# Mutating a nanobody against LSm3

The target is the U6 snRNA-associated Sm-like protein LSm3, and the binder is a 113-residue nanobody.

Target sequence: MAQVERSSPAAAASTGPSPLGSVTEPFDLIRLSISERVYVKLRGDRELRGTLHAYDGHMNLILGDVEETIYVVDVNDESGSETVRVVKRQSEMLFVRGDSVILVSPPSST

Starting binder: EVQLVESGGGVVQPGGSLRLSCVASRISSSLELMAWYRQTPGNQRDWLATILKSGQTFYADSVKGRFTVSRDNAKNTVYLQMNSLRPEDTALYYCRDSGNGYWGQGTLVTVSS

A model of the two together, with the target as the first chain:
Amino acid sequence: MAQVERSSPAAAASTGPSPLGSVTEPFDLIRLSISERVYVKLRGDRELRGTLHAYDGHMNLILGDVEETIYVVDVNDESGSETVRVVKRQSEMLFVRGDSVILVSPPSST
Amino acid sequence: EVQLVESGGGVVQPGGSLRLSCVASRISSSLELMAWYRQTPGNQRDWLATILKSGQTFYADSVKGRFTVSRDNAKNTVYLQMNSLRPEDTALYYCRDSGNGYWGQGTLVTVSS
């Protein structure tokens, strides 16, 4: 389940001499993706695919018909070895906290 | 397993207002994500608004500024205040416990002169 908490405002934008990245570019693409399928990469090795119902200026999202993929790394305390389990979930609707969002991608043309 | 009962639908003239209620009972979940949808004949149900248990709200562009979702957690009730109603808002309105996928029976809203 996605985290349910008040989001914190993002820190101030960069003022470097030649930043080619745009703070507003992700919101422009997100705005165009309303009612469309989107891919969302979350912190903690989680991925979502769902219909973007709504977003706000803190990148909080409401997604519908969500396919969630979670990559879980288990560490053996005795040996230090790591194993990766993949957990897949379906949710009818998911609230996603903006501070957990790394990337929102619009759907491919096909 | 939750039971959701919508009420407050009716016939109203364009520009009018209605307030819908959705009462939850037989509650086995937190009711964390509650939502309103509507459906016209021959179409899929359209998402309108979501309210979290914290009170945070989200709206579809089509109703933003006209509809307000609210909740009373002590009464396990979610409300939809609909203002400036238009004939296009005529539909069967559903409440949903979106975290668990349960639907209410729907309440009919008709906007006509």

Numbering runs sequentially along each chain, with no antibody scheme. Every structure and binding effect here comes from prediction, not from a lab test.

The nanobody starts on a largely hydrophobic patch of the target's strands. Its A35, Y37, W47, T50 and S98 surround target M93. Binder W47 also covers target H53, A54 and I62, while CDR2 lies against I62 and F95. In CDR3, R96 forms a salt bridge with target E92, a loop residue.

Each variant is built on, and compared with, the best design so far, called the reference.

## F58N/R96N/G101N

Binder F58 rests on target A54, N60, I62 and F95, R96 pairs with target E92, and G101 grazes E92. With all three mutations, engagement will likely be impaired. No reliable pose emerges. Losing the ring or the salt bridge could explain this, but the effects can't be separated.

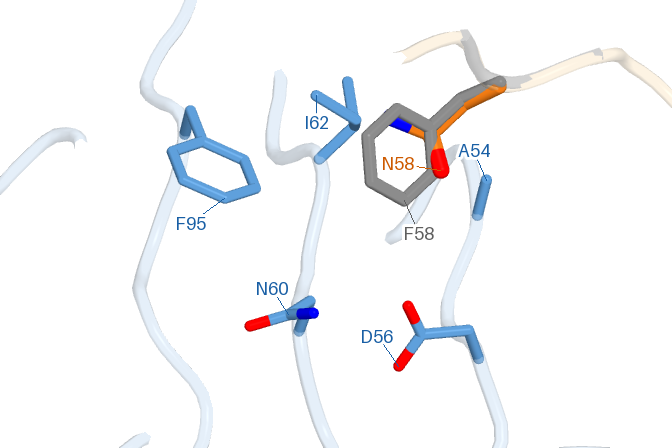
F58N, overlaid on the earlier pose near target A54, N60, I62 and F95, with the old side chain gray, the new one orange and target residues blue. The close-ups each come from a single predicted structure, whose polar contacts are dashed; the text goes by what most predictions agree on, which may be fewer bonds.

## L52V

L52, in CDR2, leans on target F95. Checked in silico, valine looks like a downgrade. The variant has no dependable placement, perhaps because a shorter side chain reaches F95 less well in this setting.

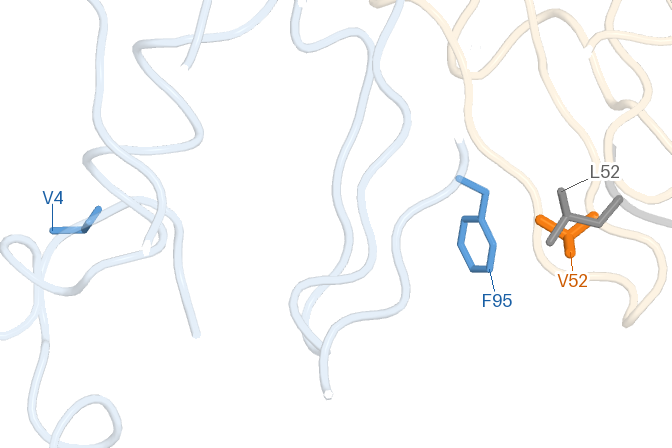
L52V with target V4 and F95.

## L33I/L52F/Q56I

Binder L33 brushes target M93 and F95, L52 contacts F95, and Q56 skims target D56, N60 and F95. Against the reference, this variant loses on predicted affinity. Its pose is uncertain. All three replacements are hydrophobic, so greasiness alone seems insufficient around F95.

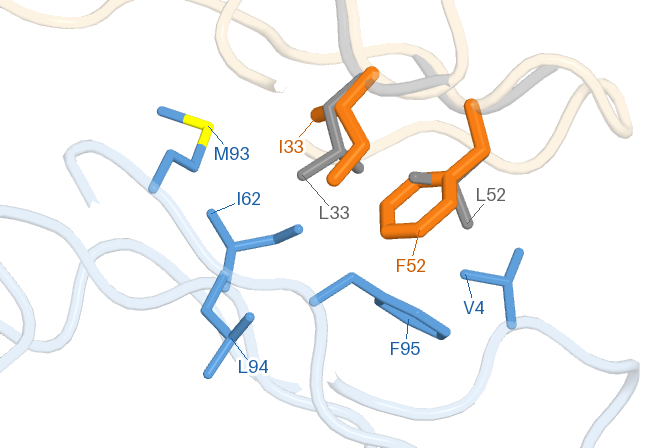
L33I/L52F, overlaid on the earlier pose near target I62, M93 and F95.

## L52D

Aspartate replaces the leucine lying against target F95. The binder comes out likely looser than the reference, with no convincing pose. A carboxylate is probably a poor partner for that phenyl ring.

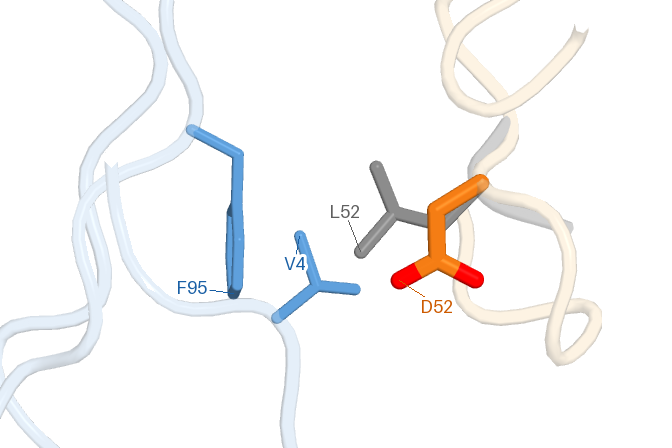
L52D, overlaid on the earlier pose near target V4 and F95.

## R96K

R96 both lies along target E92 and pairs with its charge. With lysine, the interface is predicted to bind worse, and no clear pose is found. The charge is unchanged, so side-chain shape may matter: lysine lacks arginine's broad, flat end.

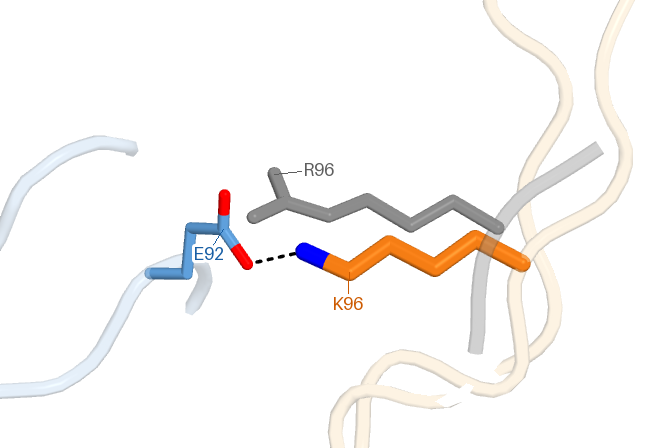
R96K with target E92.

## E32W/Q56N/G101T

Binder E32 has no consistent contact, Q56 lightly meets target D56, N60 and F95, and G101 grazes target E92. These mutations together will likely weaken engagement. The placement is unreliable, and such marginal starting contacts don't explain why.

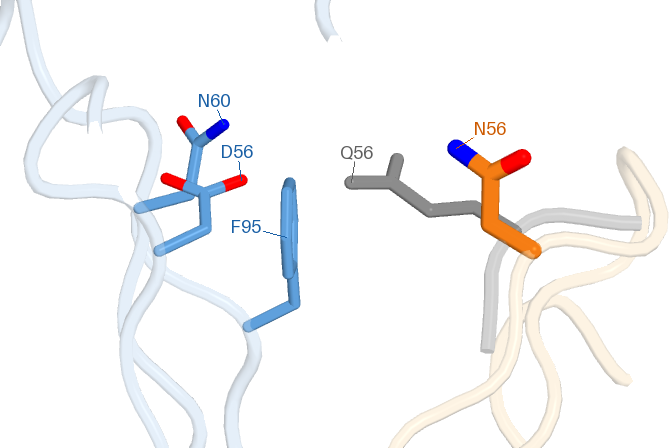
Q56N with target D56, N60 and F95.

## Q56K

Here only binder Q56 changes, at the rim beside target D56, N60 and F95. In silico, it looks like a step down. Lysine could in principle pair with the target's aspartate, but there is no trustworthy pose to support that.

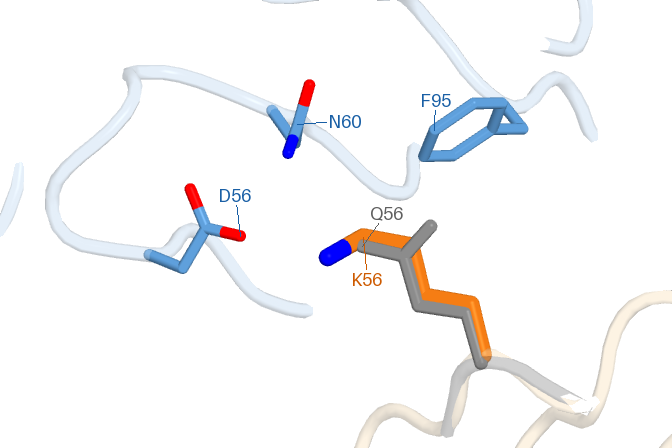
Q56K, overlaid on the earlier pose near target D56, N60 and F95.

## S98G

S98, in CDR3, sits against target M93. The glycine variant beats the reference on predicted affinity. G98 only brushes target E92 and M93, and binder W47 loses its contact with M93, so added packing doesn't explain the gain. Glycine may let the loop settle more comfortably. S98G is carried forward.

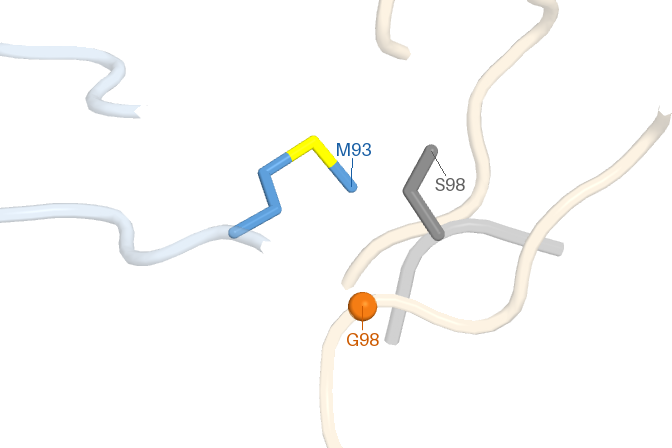
S98G with target M93.

## R96Y

Tyrosine replaces the arginine that forms the salt bridge with target E92. This binder is likely much tighter than the reference. The pose shifts, Y96 lies against both E92 and M93 of the target, and binder Y37 gains contact with E92. A ring spanning the two residues appears to be worth more than the charge pair. The reference is now R96Y/S98G.

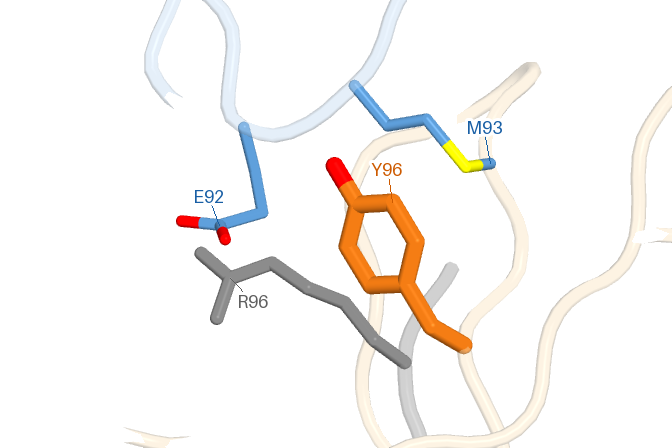
R96Y with target E92 and M93.

## F58L

In this reference, binder F58 covers target A54, I62 and F95. With leucine, the modelled interface binds far worse. L58 keeps those partners and adds target Y55, and binder W47 picks up A54, but binder Y37 loses E92. The contacts don't readily explain so large a drop, though a flat ring may fit this surface better than a branched chain.

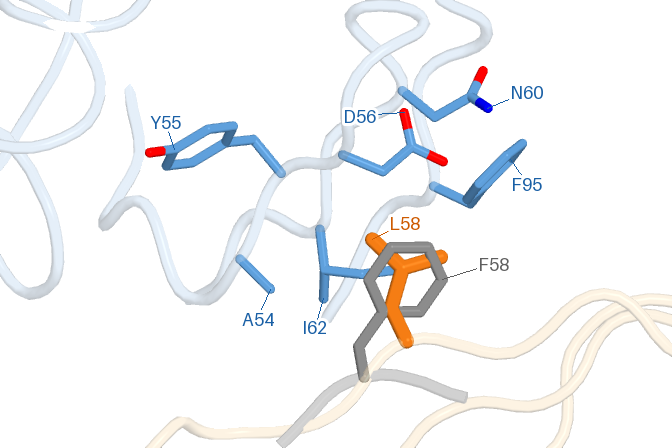
F58L with target A54, Y55, I62 and F95.

## L52V/G98N/G99N

Binder L52 touches target F95, G98 just reaches target M93, and G99 has no steady partner. The combination will likely impair engagement severely. No firm pose results. Replacing two glycines could restrict CDR3, but the valine's share is unknown.

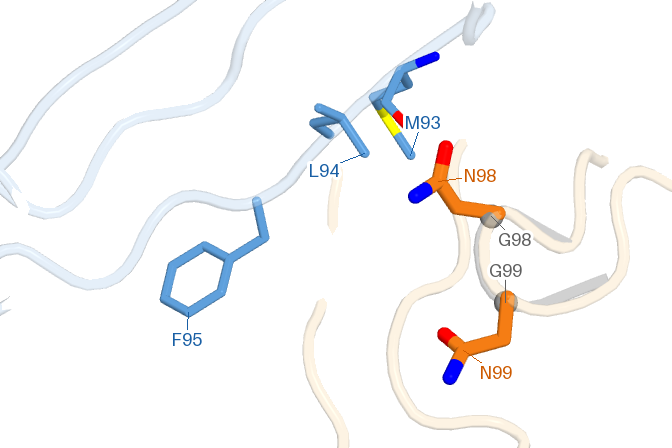
G98N/G99N, overlaid on the earlier pose near target M93, L94 and F95.

## L33I/F58Y/Y96W

Binder L33 now packs against target M93 and F95, F58 covers A54, I62 and F95, and Y96 spans E92 and M93. Computationally, this looks like a major downgrade, with no credible placement. Each swap is chemically conservative, which suggests that exact shape matters for at least one of them.

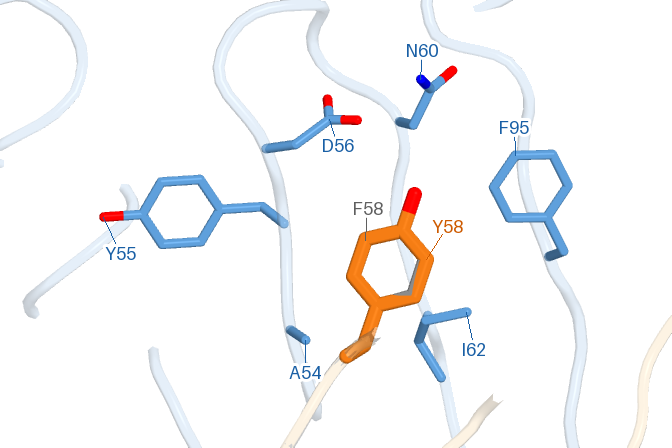
F58Y, overlaid on the earlier pose near target A54, I62 and F95.

## L33Y/T50Y/F58L

Binder T50 sits on target I62 and M93, while L33 contacts M93 and F95, and F58 contacts A54, I62 and F95. The variant loses heavily on predicted affinity, and its pose is unresolved. F58L was already costly alone, so the tyrosines can't be judged, although they might crowd the patch.

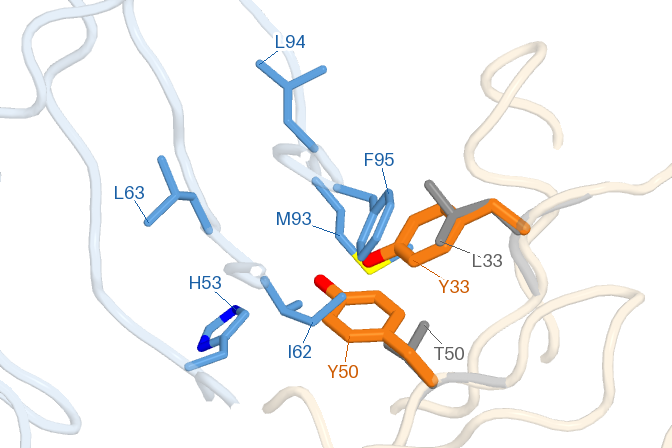
L33Y/T50Y, overlaid on the earlier pose near target I62, M93 and F95.

## L33R

Arginine replaces the CDR1 leucine resting on target M93 and F95. The binder is likely far looser than the reference. It adopts a different pose, where R33 forms a salt bridge with target E82, outside the original patch. A long cation probably doesn't fit at the old site.

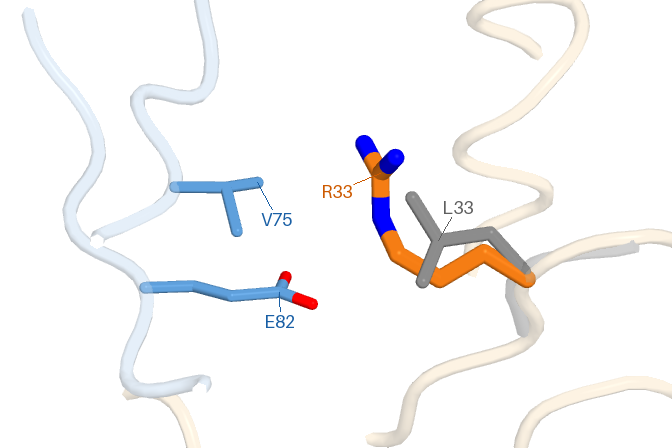
L33R with target V75 and E82, the old binder overlaid on the new pose.

## L33M

The same leucine on target M93 and F95 becomes methionine. The interface is computed to bind much worse. Again the pose differs, with M33 touching target A54, Y55, D56, N60, L61, I62 and F95. Since methionine is uncharged, length may be the problem it shares with arginine. Plentiful contacts at one residue needn't improve the whole interface.

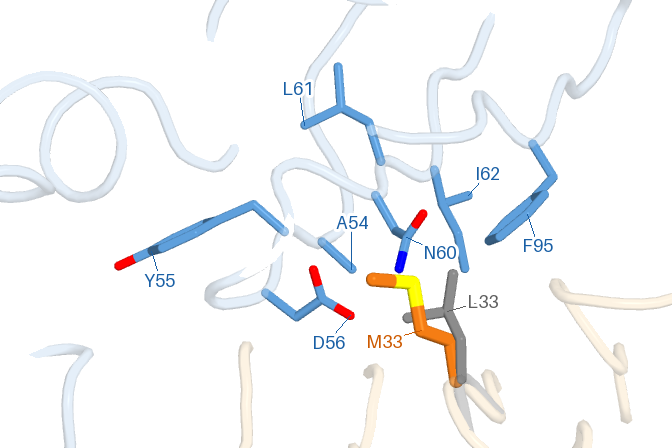
L33M with target A54, Y55, I62 and F95, the old binder overlaid on the new pose.

## L33D/L52V/Y59I

Binder L33 contacts target M93 and F95, L52 contacts F95, and Y59 has no lasting partner. With these mutations, engagement will likely be enhanced. D33 only skims M93 and F95, V52 keeps F95, and I59 still makes no steady contact. Binder Y96 gains a hydrogen bond to the backbone of target E92, while binder Y37 loses its E92 contact.

Shorter side chains at 33 and 52 may let the binder seat differently, but no single mutation can take the credit. L52V was unfavorable alone in the starting design, so its effect may depend on context. All three join the reference.

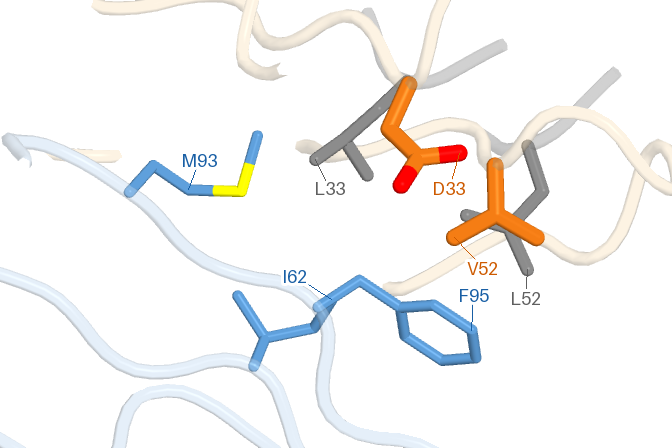
L33D/L52V with target I62, M93 and F95.

## S29G/Q56R/Y96R

Binder S29 has no steady contact, Q56 now hydrogen-bonds to target D56, and Y96 holds target E92 and M93. In silico, this looks like a big step down, without a reliable pose. Undoing the tyrosine is a plausible cause given its earlier benefit, though the other mutations may contribute.

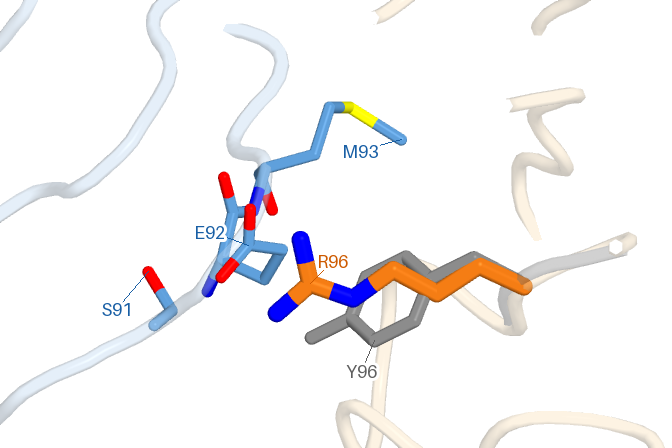
Y96R, overlaid on the earlier pose near target S91, E92 and M93.

## Y96K

Y96 lies across target E92 and M93 and hydrogen-bonds to the E92 backbone. The lysine variant loses badly on predicted affinity. K96 packs against E92 and forms a salt bridge, and binder W103 adds a hydrogen bond to E92. However, position 96 loses M93 and the backbone bond, which the charge pair apparently can't replace.

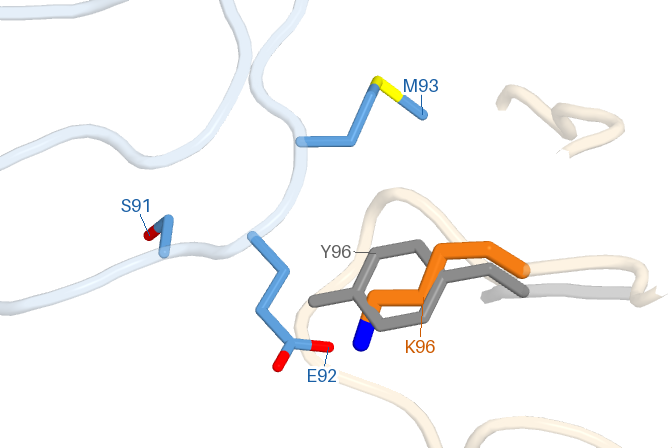
Y96K with target S91, E92 and M93.

## What LSm3 wants from a binder

The best design is L33D/L52V/Y59I/R96Y/S98G. It is predicted to bind far better than the start, and its interface is modelled with confidence.

Final binder: EVQLVESGGGVVQPGGSLRLSCVASRISSSLEDMAWYRQTPGNQRDWLATIVKSGQTFIADSVKGRFTVSRDNAKNTVYLQMNSLRPEDTALYYCYDGGNGYWGQGTLVTVSS

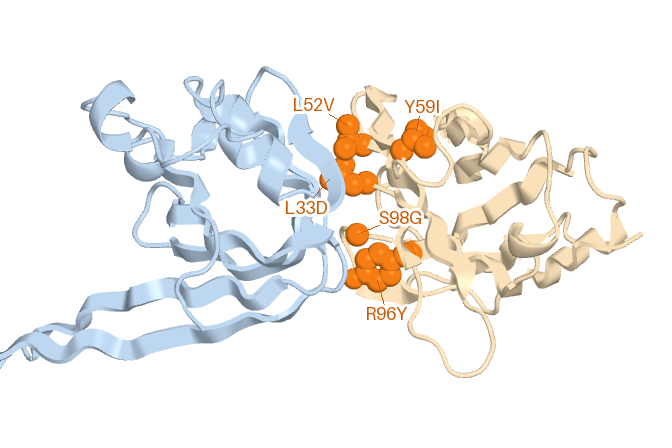
The final complex, with the target pale blue, the binder pale orange and the side chains that differ from the start as orange spheres.

The predictions favor two aromatic anchors on the binder. Tyrosine at 96 covers target E92 and M93 and hydrogen-bonds to the E92 backbone, while phenylalanine at 58 covers target A54, I62 and F95.

Around them, binder W47 sits on target H53 and I62, T50 on I62 and M93, and W103 on E92, though none was tested alone. Position 52 supplies an aliphatic contact with target F95, and neutral Q56 hydrogen-bonds to target D56. Glycine is favored at 98, whereas D33, V52 and I59 are supported only as a set.

The predictions argue against leucine at 58, long side chains at 33, aspartate at 52, and lysine at 56 or 96. Although the target offers acidic residues here, the modelled interface favors well-fitted rings and neutral hydrogen-bond partners over added positive charge.